Nanobody design against a YafQ family toxin

The target was a YafQ family toxin from a type II toxin-antitoxin system of Actinomycetota.

Target sequence: MLRVAYTAKFQRDVKRLKKKHYDLGPLEALIDLVAQNTPEALEELRRRHNMHDLKGEWSGSRECHVANAGDWLVIWRDEDTFVIFQRTGSHDDLFR

Starting nanobody (VHH, 126 residues): QVQLVESGGGLVQAGGSLRLSCAASGRTSSISTMGWFRQAQGKEREFVATIIWSGGSTYYTNSVKGRFTISRDDATNTVYLQMNSLKPEDTAIYYCAAYTGYSSTGGQLSLFWDYWGQGTQVTVSS

Modelled complex:
Amino acid sequence: MLRVAYTAKFQRDVKRLKKKHYDLGPLEALIDLVAQNTPEALEELRRRHNMHDLKGEWSGSRECHVANAGDWLVIWRDEDTFVIFQRTGSHDDLFR
Amino acid sequence: QVQLVESGGGLVQAGGSLRLSCAASGRTSSISTMGWFRQAQGKEREFVATIIWSGGSTYYTNSVKGRFTISRDDATNTVYLQMNSLKPEDTAIYYCAAYTGYSSTGGQLSLFWDYWGQGTQVTVSS
């Protein structure tokens, strides 16, 4: 399992979701899945969560969908021994 | 705006029992879940047990299932952790925590928790 870090923006995003009364359980499960970093976890991220690499200003980061209905995304960056979660929220919140 | 005070830690021989308490005070009406995390020296803080205030659902990390029991007293906003069959690997600082959001998985990541106590040391000798 990789160690996990969170940016200040990610923490603020989580607080916003809490104020909107989101069920954070699916987000917890997704964070754990990313941190596992096994072939099986990566395949599930690709298949069930539409994981893909981002381009442009987000180059080096990945995104996926949280497993509930709606427009709920998570963005993180892989480091050598860590995963850094950067943002979570709607497509509009993250990309304007 | 929420204060958490733990008590009940100490030194105990392997196989023994301890009961931890955590009293919440202040603006407690926003608390949806309370729980316990622990941190052994040189390790990251880990989830131990949580209890959702509404309905009383409980969640445990695998290494403590069957040995630890989390419970609550609604009248005093207090949670308890009954720790039985203690092992040396249970040695850690135990933190009480409170959570104002909702999680269908019990809030197992420390990131989601809003309030933390100062911690109480539990030491299990062999």

Residues are numbered sequentially along each chain, without antibody numbering. The target site comprised helical residues F10, Q11, V14, K18, L24, G25, P26, E28, I31 and D32, strand residues R3 and Y6, and loop residues M1, Y22 and D23. The starting nanobody engaged it through CDR3 and a salt bridge from framework E44 to target R3. All structures and changes in binding came from prediction, not experiment. Every mutation was in the binder and was made on the running best.

Trial 1. F112L changed a CDR3 residue that lay against target V14, L24, L27 and E28 and hydrogen-bonded to K18 through its backbone. The variant scored far below the starting design. No reliable pose emerged; the smaller leucine may have left this largely hydrophobic patch underfilled in the starting loop.

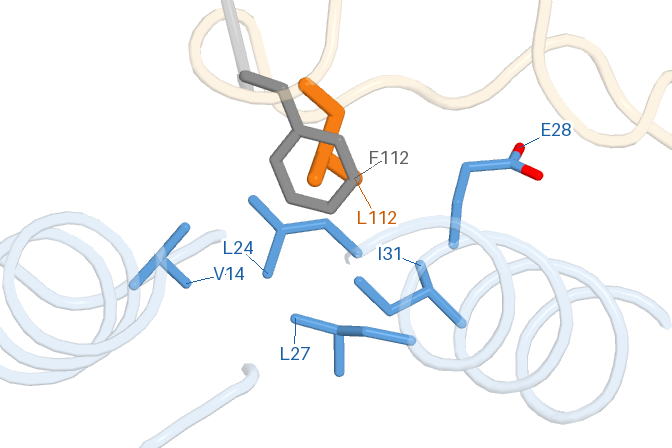
F112L beside target V14, L24, L27, E28 and I31, with the old side chain gray, the new one orange and target residues blue. These views use one predicted model apiece and draw its polar contacts as dashes; the text counts only contacts that most of the models share.

Trial 2. F112M put a flexible, nonpolar chain in place of the same ring over target V14, L24 and L27. It underperformed the starting design in silico. Its placement was uncertain, so the idea that this loop relied on the flat ring remained an inference.

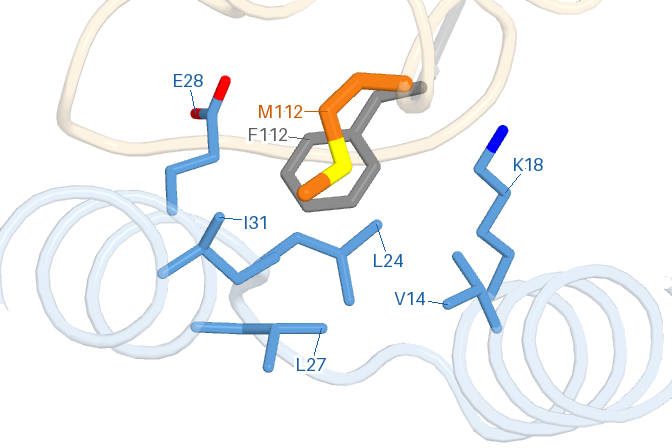
F112M with target V14, K18, L24, L27, E28 and I31.

Trial 3. Y102I/G107A/Q108I altered CDR3, where Y102 rested on target D23 and paired backbones with L24, while the G107 and Q108 backbones bonded to E28. The combination was predicted to destabilize the complex greatly. The model could not settle on a binding mode. The loop's shape may have been disturbed, but no single mutation could be blamed.

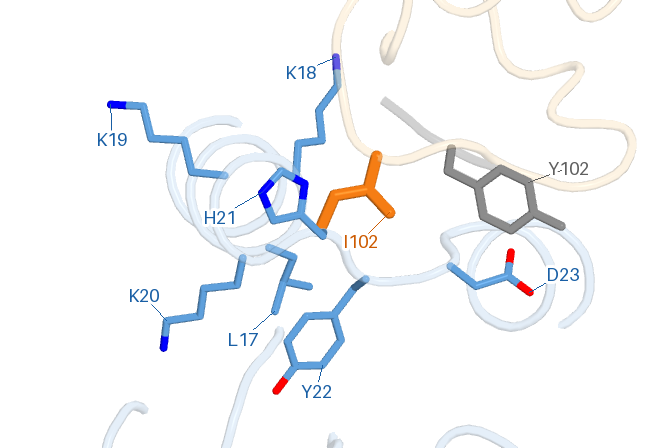
Y102I, overlaid on the earlier design's pose, near target K18, Y22 and D23.

Trial 4. Y102F/F112H removed the hydroxyl from the ring on target D23 and put a polar ring over V14, L24 and L27. The pair scored far below the starting design and yielded no dependable pose. Histidine plausibly suited the nonpolar patch poorly, although Y102F could also have contributed.

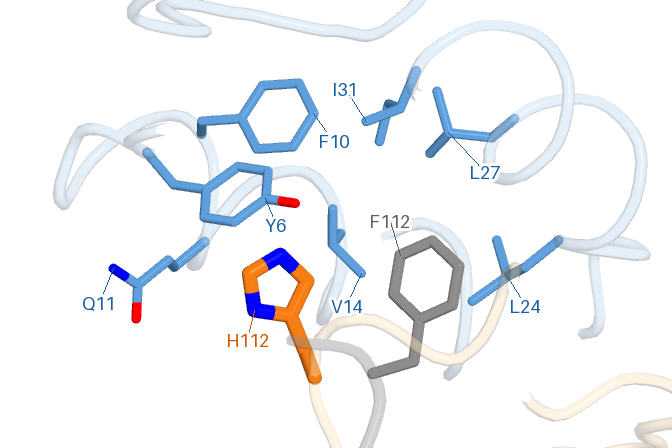
F112H, overlaid on the earlier design's pose, among target F10, V14, L24, L27 and I31.

Trial 5. I52R/T100E/L109Y spanned CDR2 and CDR3. I52 had no persistent target contact, T100 grazed target K18, and L109 lay on E28 and I31 with a backbone bond to E28. The variant outperformed the starting design in silico and became the running best. Y109 covered E28, I31 and D32 and hydrogen-bonded to D32, while R52 and E100 remained peripheral. Binder Y99 also gained a bond to E28, and F112 reached I31. Tyrosine likely suited this boundary between nonpolar and acidic surface, though its share was not isolated.

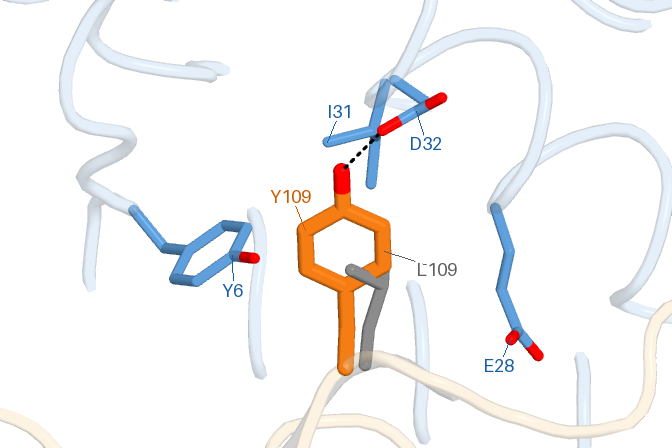
L109Y with target Y6, E28, I31 and D32.

Trial 6. Y99F/F112L changed Y99, which touched target K18 and bonded to E28, and F112, which covered V14, L24, L27, E28 and I31. Together they were predicted to stabilize the complex, and both were carried forward. F99 only brushed K18, while L112 contacted L24 and E28 and kept the backbone bond to K18. Binder S103 gained contact with L24 and a bond to the G25 backbone, and E44 settled against R3. Given trial 1, leucine's fit apparently depended on Y99F, the trial 5 mutations, or both.

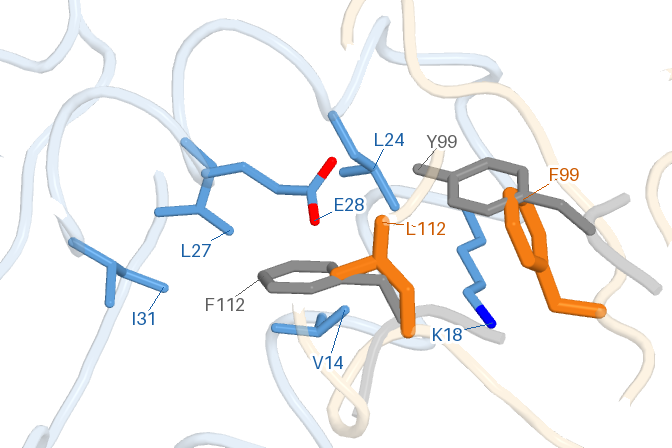
F112L and Y99F with target V14, K18, L24, L27, E28 and I31.

Trial 7. G106F added a ring to a CDR3 glycine that only skimmed target E28. It scored below the running best. F106 found no real contact, and although binder Q108 now leaned on E28, S103 lost its bond to that residue. The bulk may have distorted the loop for little return.

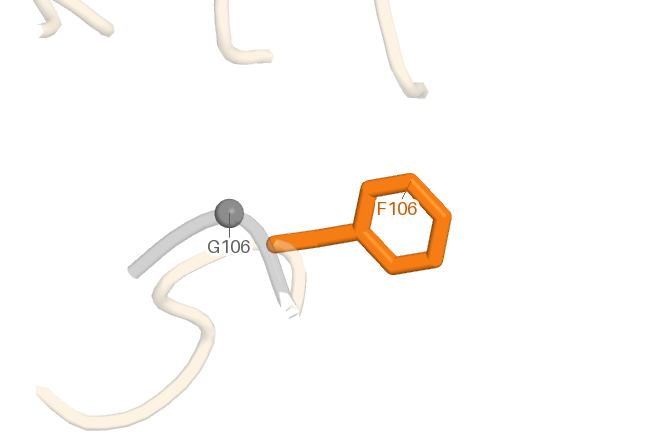
G106F, with no target residue near enough to draw.

Trial 8. Q108S/Y109N/L112E replaced Q108, whose backbone bonded to target E28; Y109, which lay on E28, I31 and D32; and L112, which lay on L24 and E28. In silico, the variant underperformed by a wide margin, with no trustworthy pose. Lost hydrophobic surface and a new negative charge near E28 were plausible causes that could not be separated.

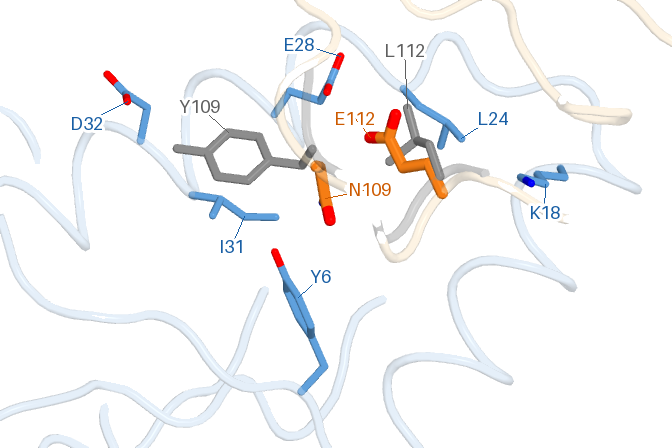
Y109N and L112E, overlaid on the earlier design's pose, with target K18, L24, E28, I31 and D32.

Trial 9. W113Y exchanged a CDR3 aromatic that made no lasting contact with the target. The variant scored above the running best and replaced it. Y113 stayed off the target too, so the contacts did not explain the gain.

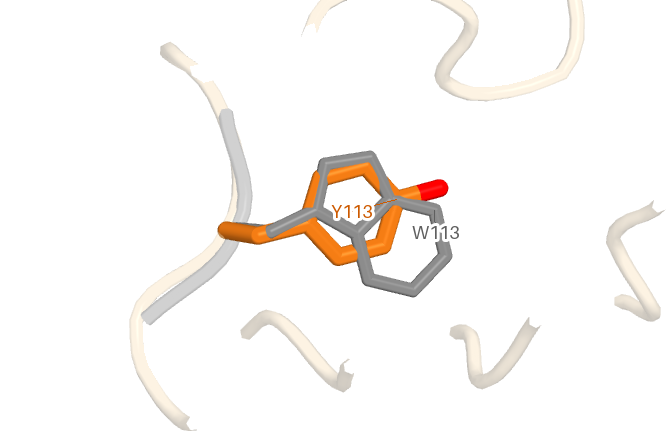
W113Y, with no target residue close enough to be shown.

Trial 10. L111I moved the branch point of the CDR3 side chain nestled against target Y6, F10, Q11 and V14. It was predicted to stabilize the complex and was kept. I111 touched the same residues, so any advantage probably came from a closer fit or a more restrained backbone.

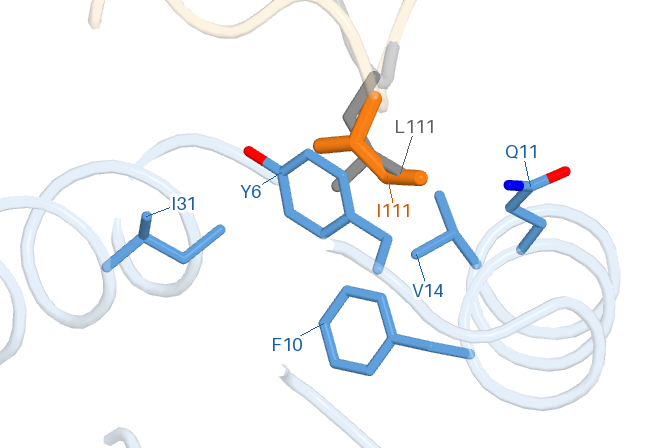
L111I against target Y6, F10, Q11, V14 and I31.

Trial 11. E100Y/S104G/Y109F changed E100, whose backbone by then bonded to target K18; S104, which bonded to D23 through side chain and backbone; and Y109, which bonded to D32 and E28. The variant fell far below the running best in score. Y100 left the target, the G104 backbone turned to E28, and F109 contacted M1, E28, I31 and D32 without hydrogen bonds. Binder Y102 also lost D23 and L24. The polar anchors seemed to have given way together, with no one mutation isolated.

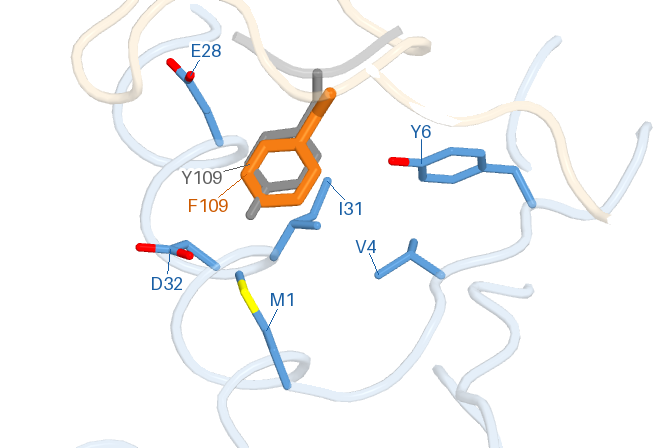
Y109F with target M1, V4, Y6, E28, I31 and D32.

Trial 12. S104Q lengthened the small residue hydrogen-bonded to target D23. A large destabilization of the complex was predicted. Q104 lay on G25 and bonded to E28 through its backbone, while binder Y102 lost D23 and E100 lost K18. Serine's short hydroxyl probably held the loop at D23 in a way glutamine could not.

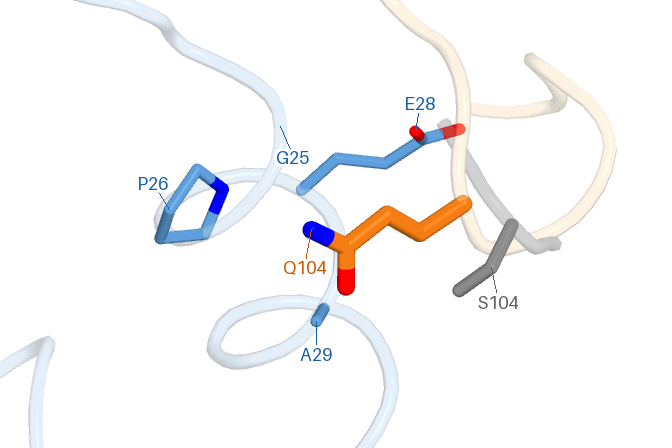
S104Q near target G25, P26, E28 and A29, with the old binder overlaid on the new pose.

Trial 13. L112W enlarged the residue resting on target L24 and E28. It badly underperformed the running best in silico. W112 reached V14, L27 and I31 as well and hydrogen-bonded to E28, and binder Q108 bonded to D32, but S103 lost its bond to E28. Broader contact did not help, perhaps because the indole disturbed the arrangement around E28.

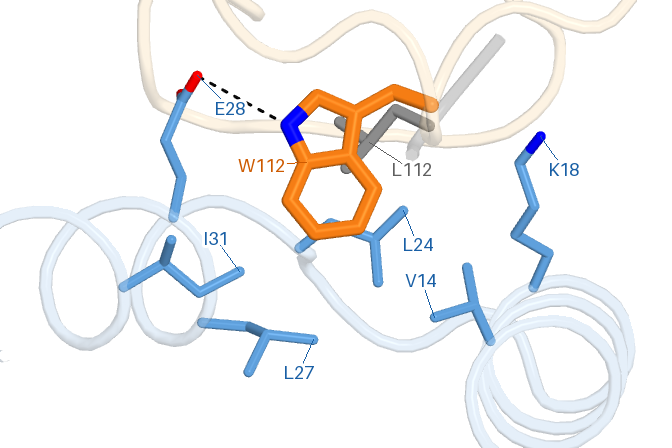
L112W with target V14, K18, L24, L27, E28 and I31.

Trial 14. L112I swapped the leucine on target L24 and E28 for its isomer. The variant scored far below the running best. I112 kept E28 and the backbone bond to K18 but no longer reached L24. Branching next to the backbone, favored at position 111, appeared to be the wrong shape here.

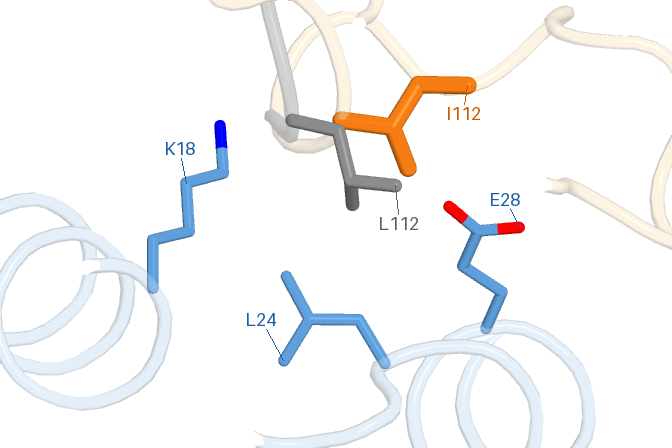
L112I with target K18, L24 and E28.

Trial 15. G107Y replaced a glycine whose backbone bonded to target E28. The mutation was predicted to destabilize the complex substantially. Y107 kept that bond and added nothing, so the contacts left the drop unexplained. The loop may have needed a backbone conformation easiest for glycine.

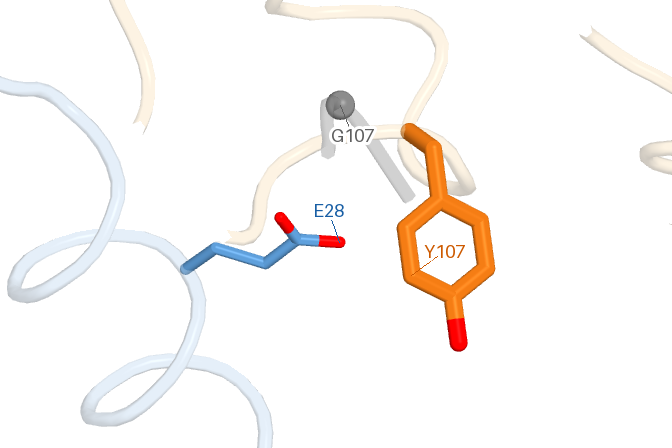
G107Y beside target E28.

Trial 16. S103A removed the hydroxyl from a residue that touched target L24 and bonded to E28. In silico it underperformed by a large margin. A103 still touched L24, but the E28 bond was gone, binder T105 lost G25 and E28, and E100 lost K18. The hydroxyl likely helped position the surrounding loop.

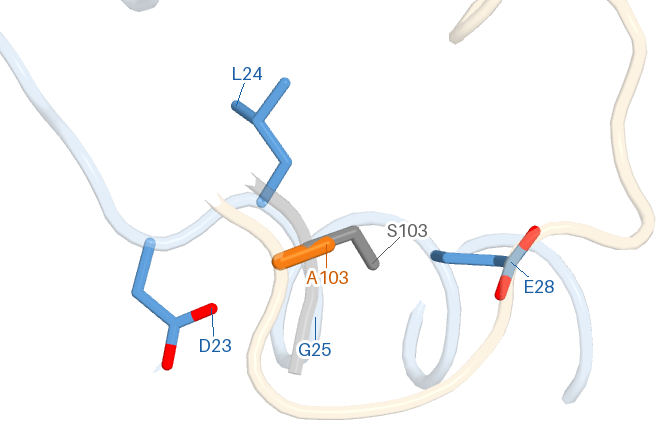
S103A with target D23, L24, G25 and E28.

Trial 17. F99K put a positive charge in place of a ring in light contact with target K18. It scored below the running best. The pose shifted, K99 made no steady contact, and binder E44 and E100 lost R3 and K18, respectively. Repulsion from K18 or loss of the ring's support for the loop may have been responsible.

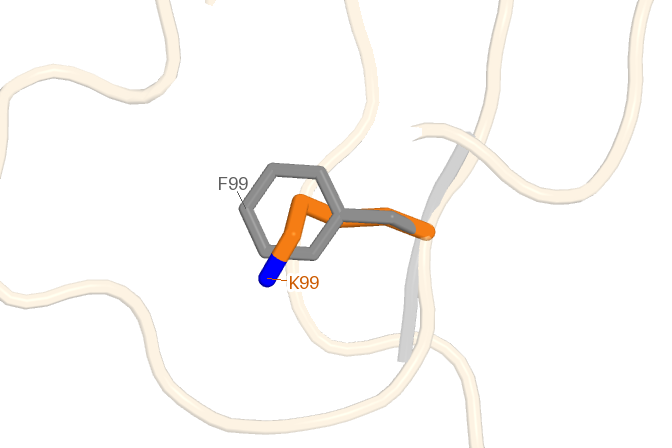
F99K, with the old binder overlaid on the new pose and no target residue near enough to draw.

Trial 18. Y102H shrank the ring that lay on target D23, at the position whose backbone paired with L24. The predicted destabilization was large. H102 merely brushed E28, binder S104 and T105 made new bonds to E28, and the E44 salt bridge to R3 and E100 bond to K18 disappeared. Tyrosine probably kept the loop aligned along D23 and L24.

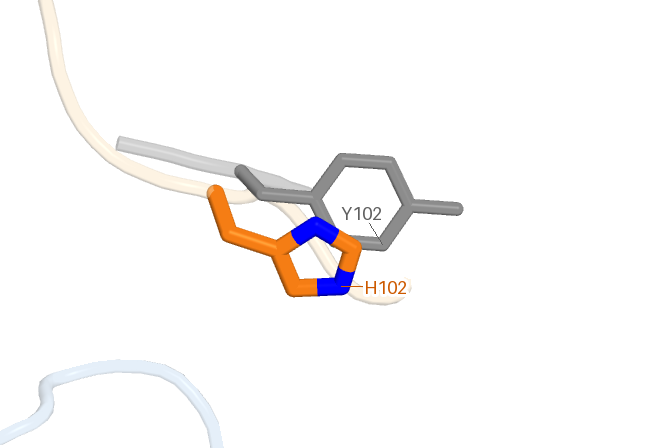
Y102H, with the old binder overlaid on the new pose and no target residue within drawing range.

The best design overall came from trial 10 and carried I52R/Y99F/T100E/L109Y/L111I/F112L/W113Y. It scored far above the starting nanobody, and its interface was predicted with confidence.

Final sequence: QVQLVESGGGLVQAGGSLRLSCAASGRTSSISTMGWFRQAQGKEREFVATIRWSGGSTYYTNSVKGRFTISRDDATNTVYLQMNSLKPEDTAIYYCAAFEGYSSTGGQYSILYDYWGQGTQVTVSS

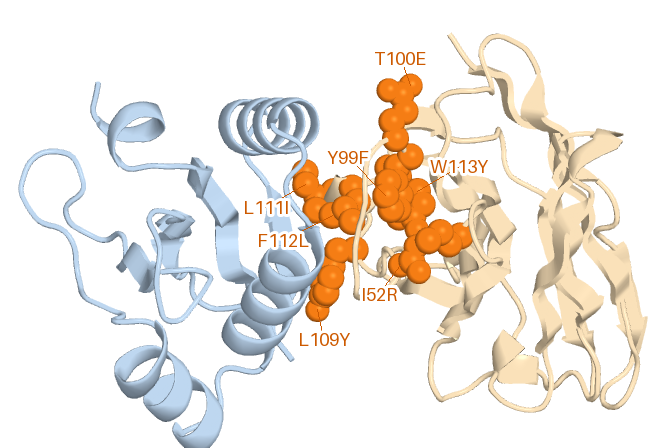
The final complex, with the target pale blue, the binder pale orange and side chains that differ from the start as orange spheres.

The predictions favored a CDR3 that surrounded target E28 with hydrogen bonds, from the small hydroxyl residues S103 and T105 and the backbones of G107, Q108 and Y109. Binder Y102 and S104 held the neighboring D23 and L24, and glycine was preferred to aromatics at 106 and 107. Target K18 was met by the D114 salt bridge and the backbones of E100 and L112, and R3 by framework E44.

The nonpolar surface called for a precise fit. The best modelled combination had isoleucine at binder 111 against target Y6, F10 and V14, tyrosine at 109 across I31 and D32, and leucine at 112 on L24, though that leucine was favored only alongside other changes. The predictions argued against tryptophan or isoleucine at 112, alanine at 103, glutamine at 104, histidine at 102 and lysine at 99. Polar residues at 112 also fared poorly, but were tried only in combination. Added contact was not favored when it came with the loss of the loop's hydrogen bonds to D23 or E28.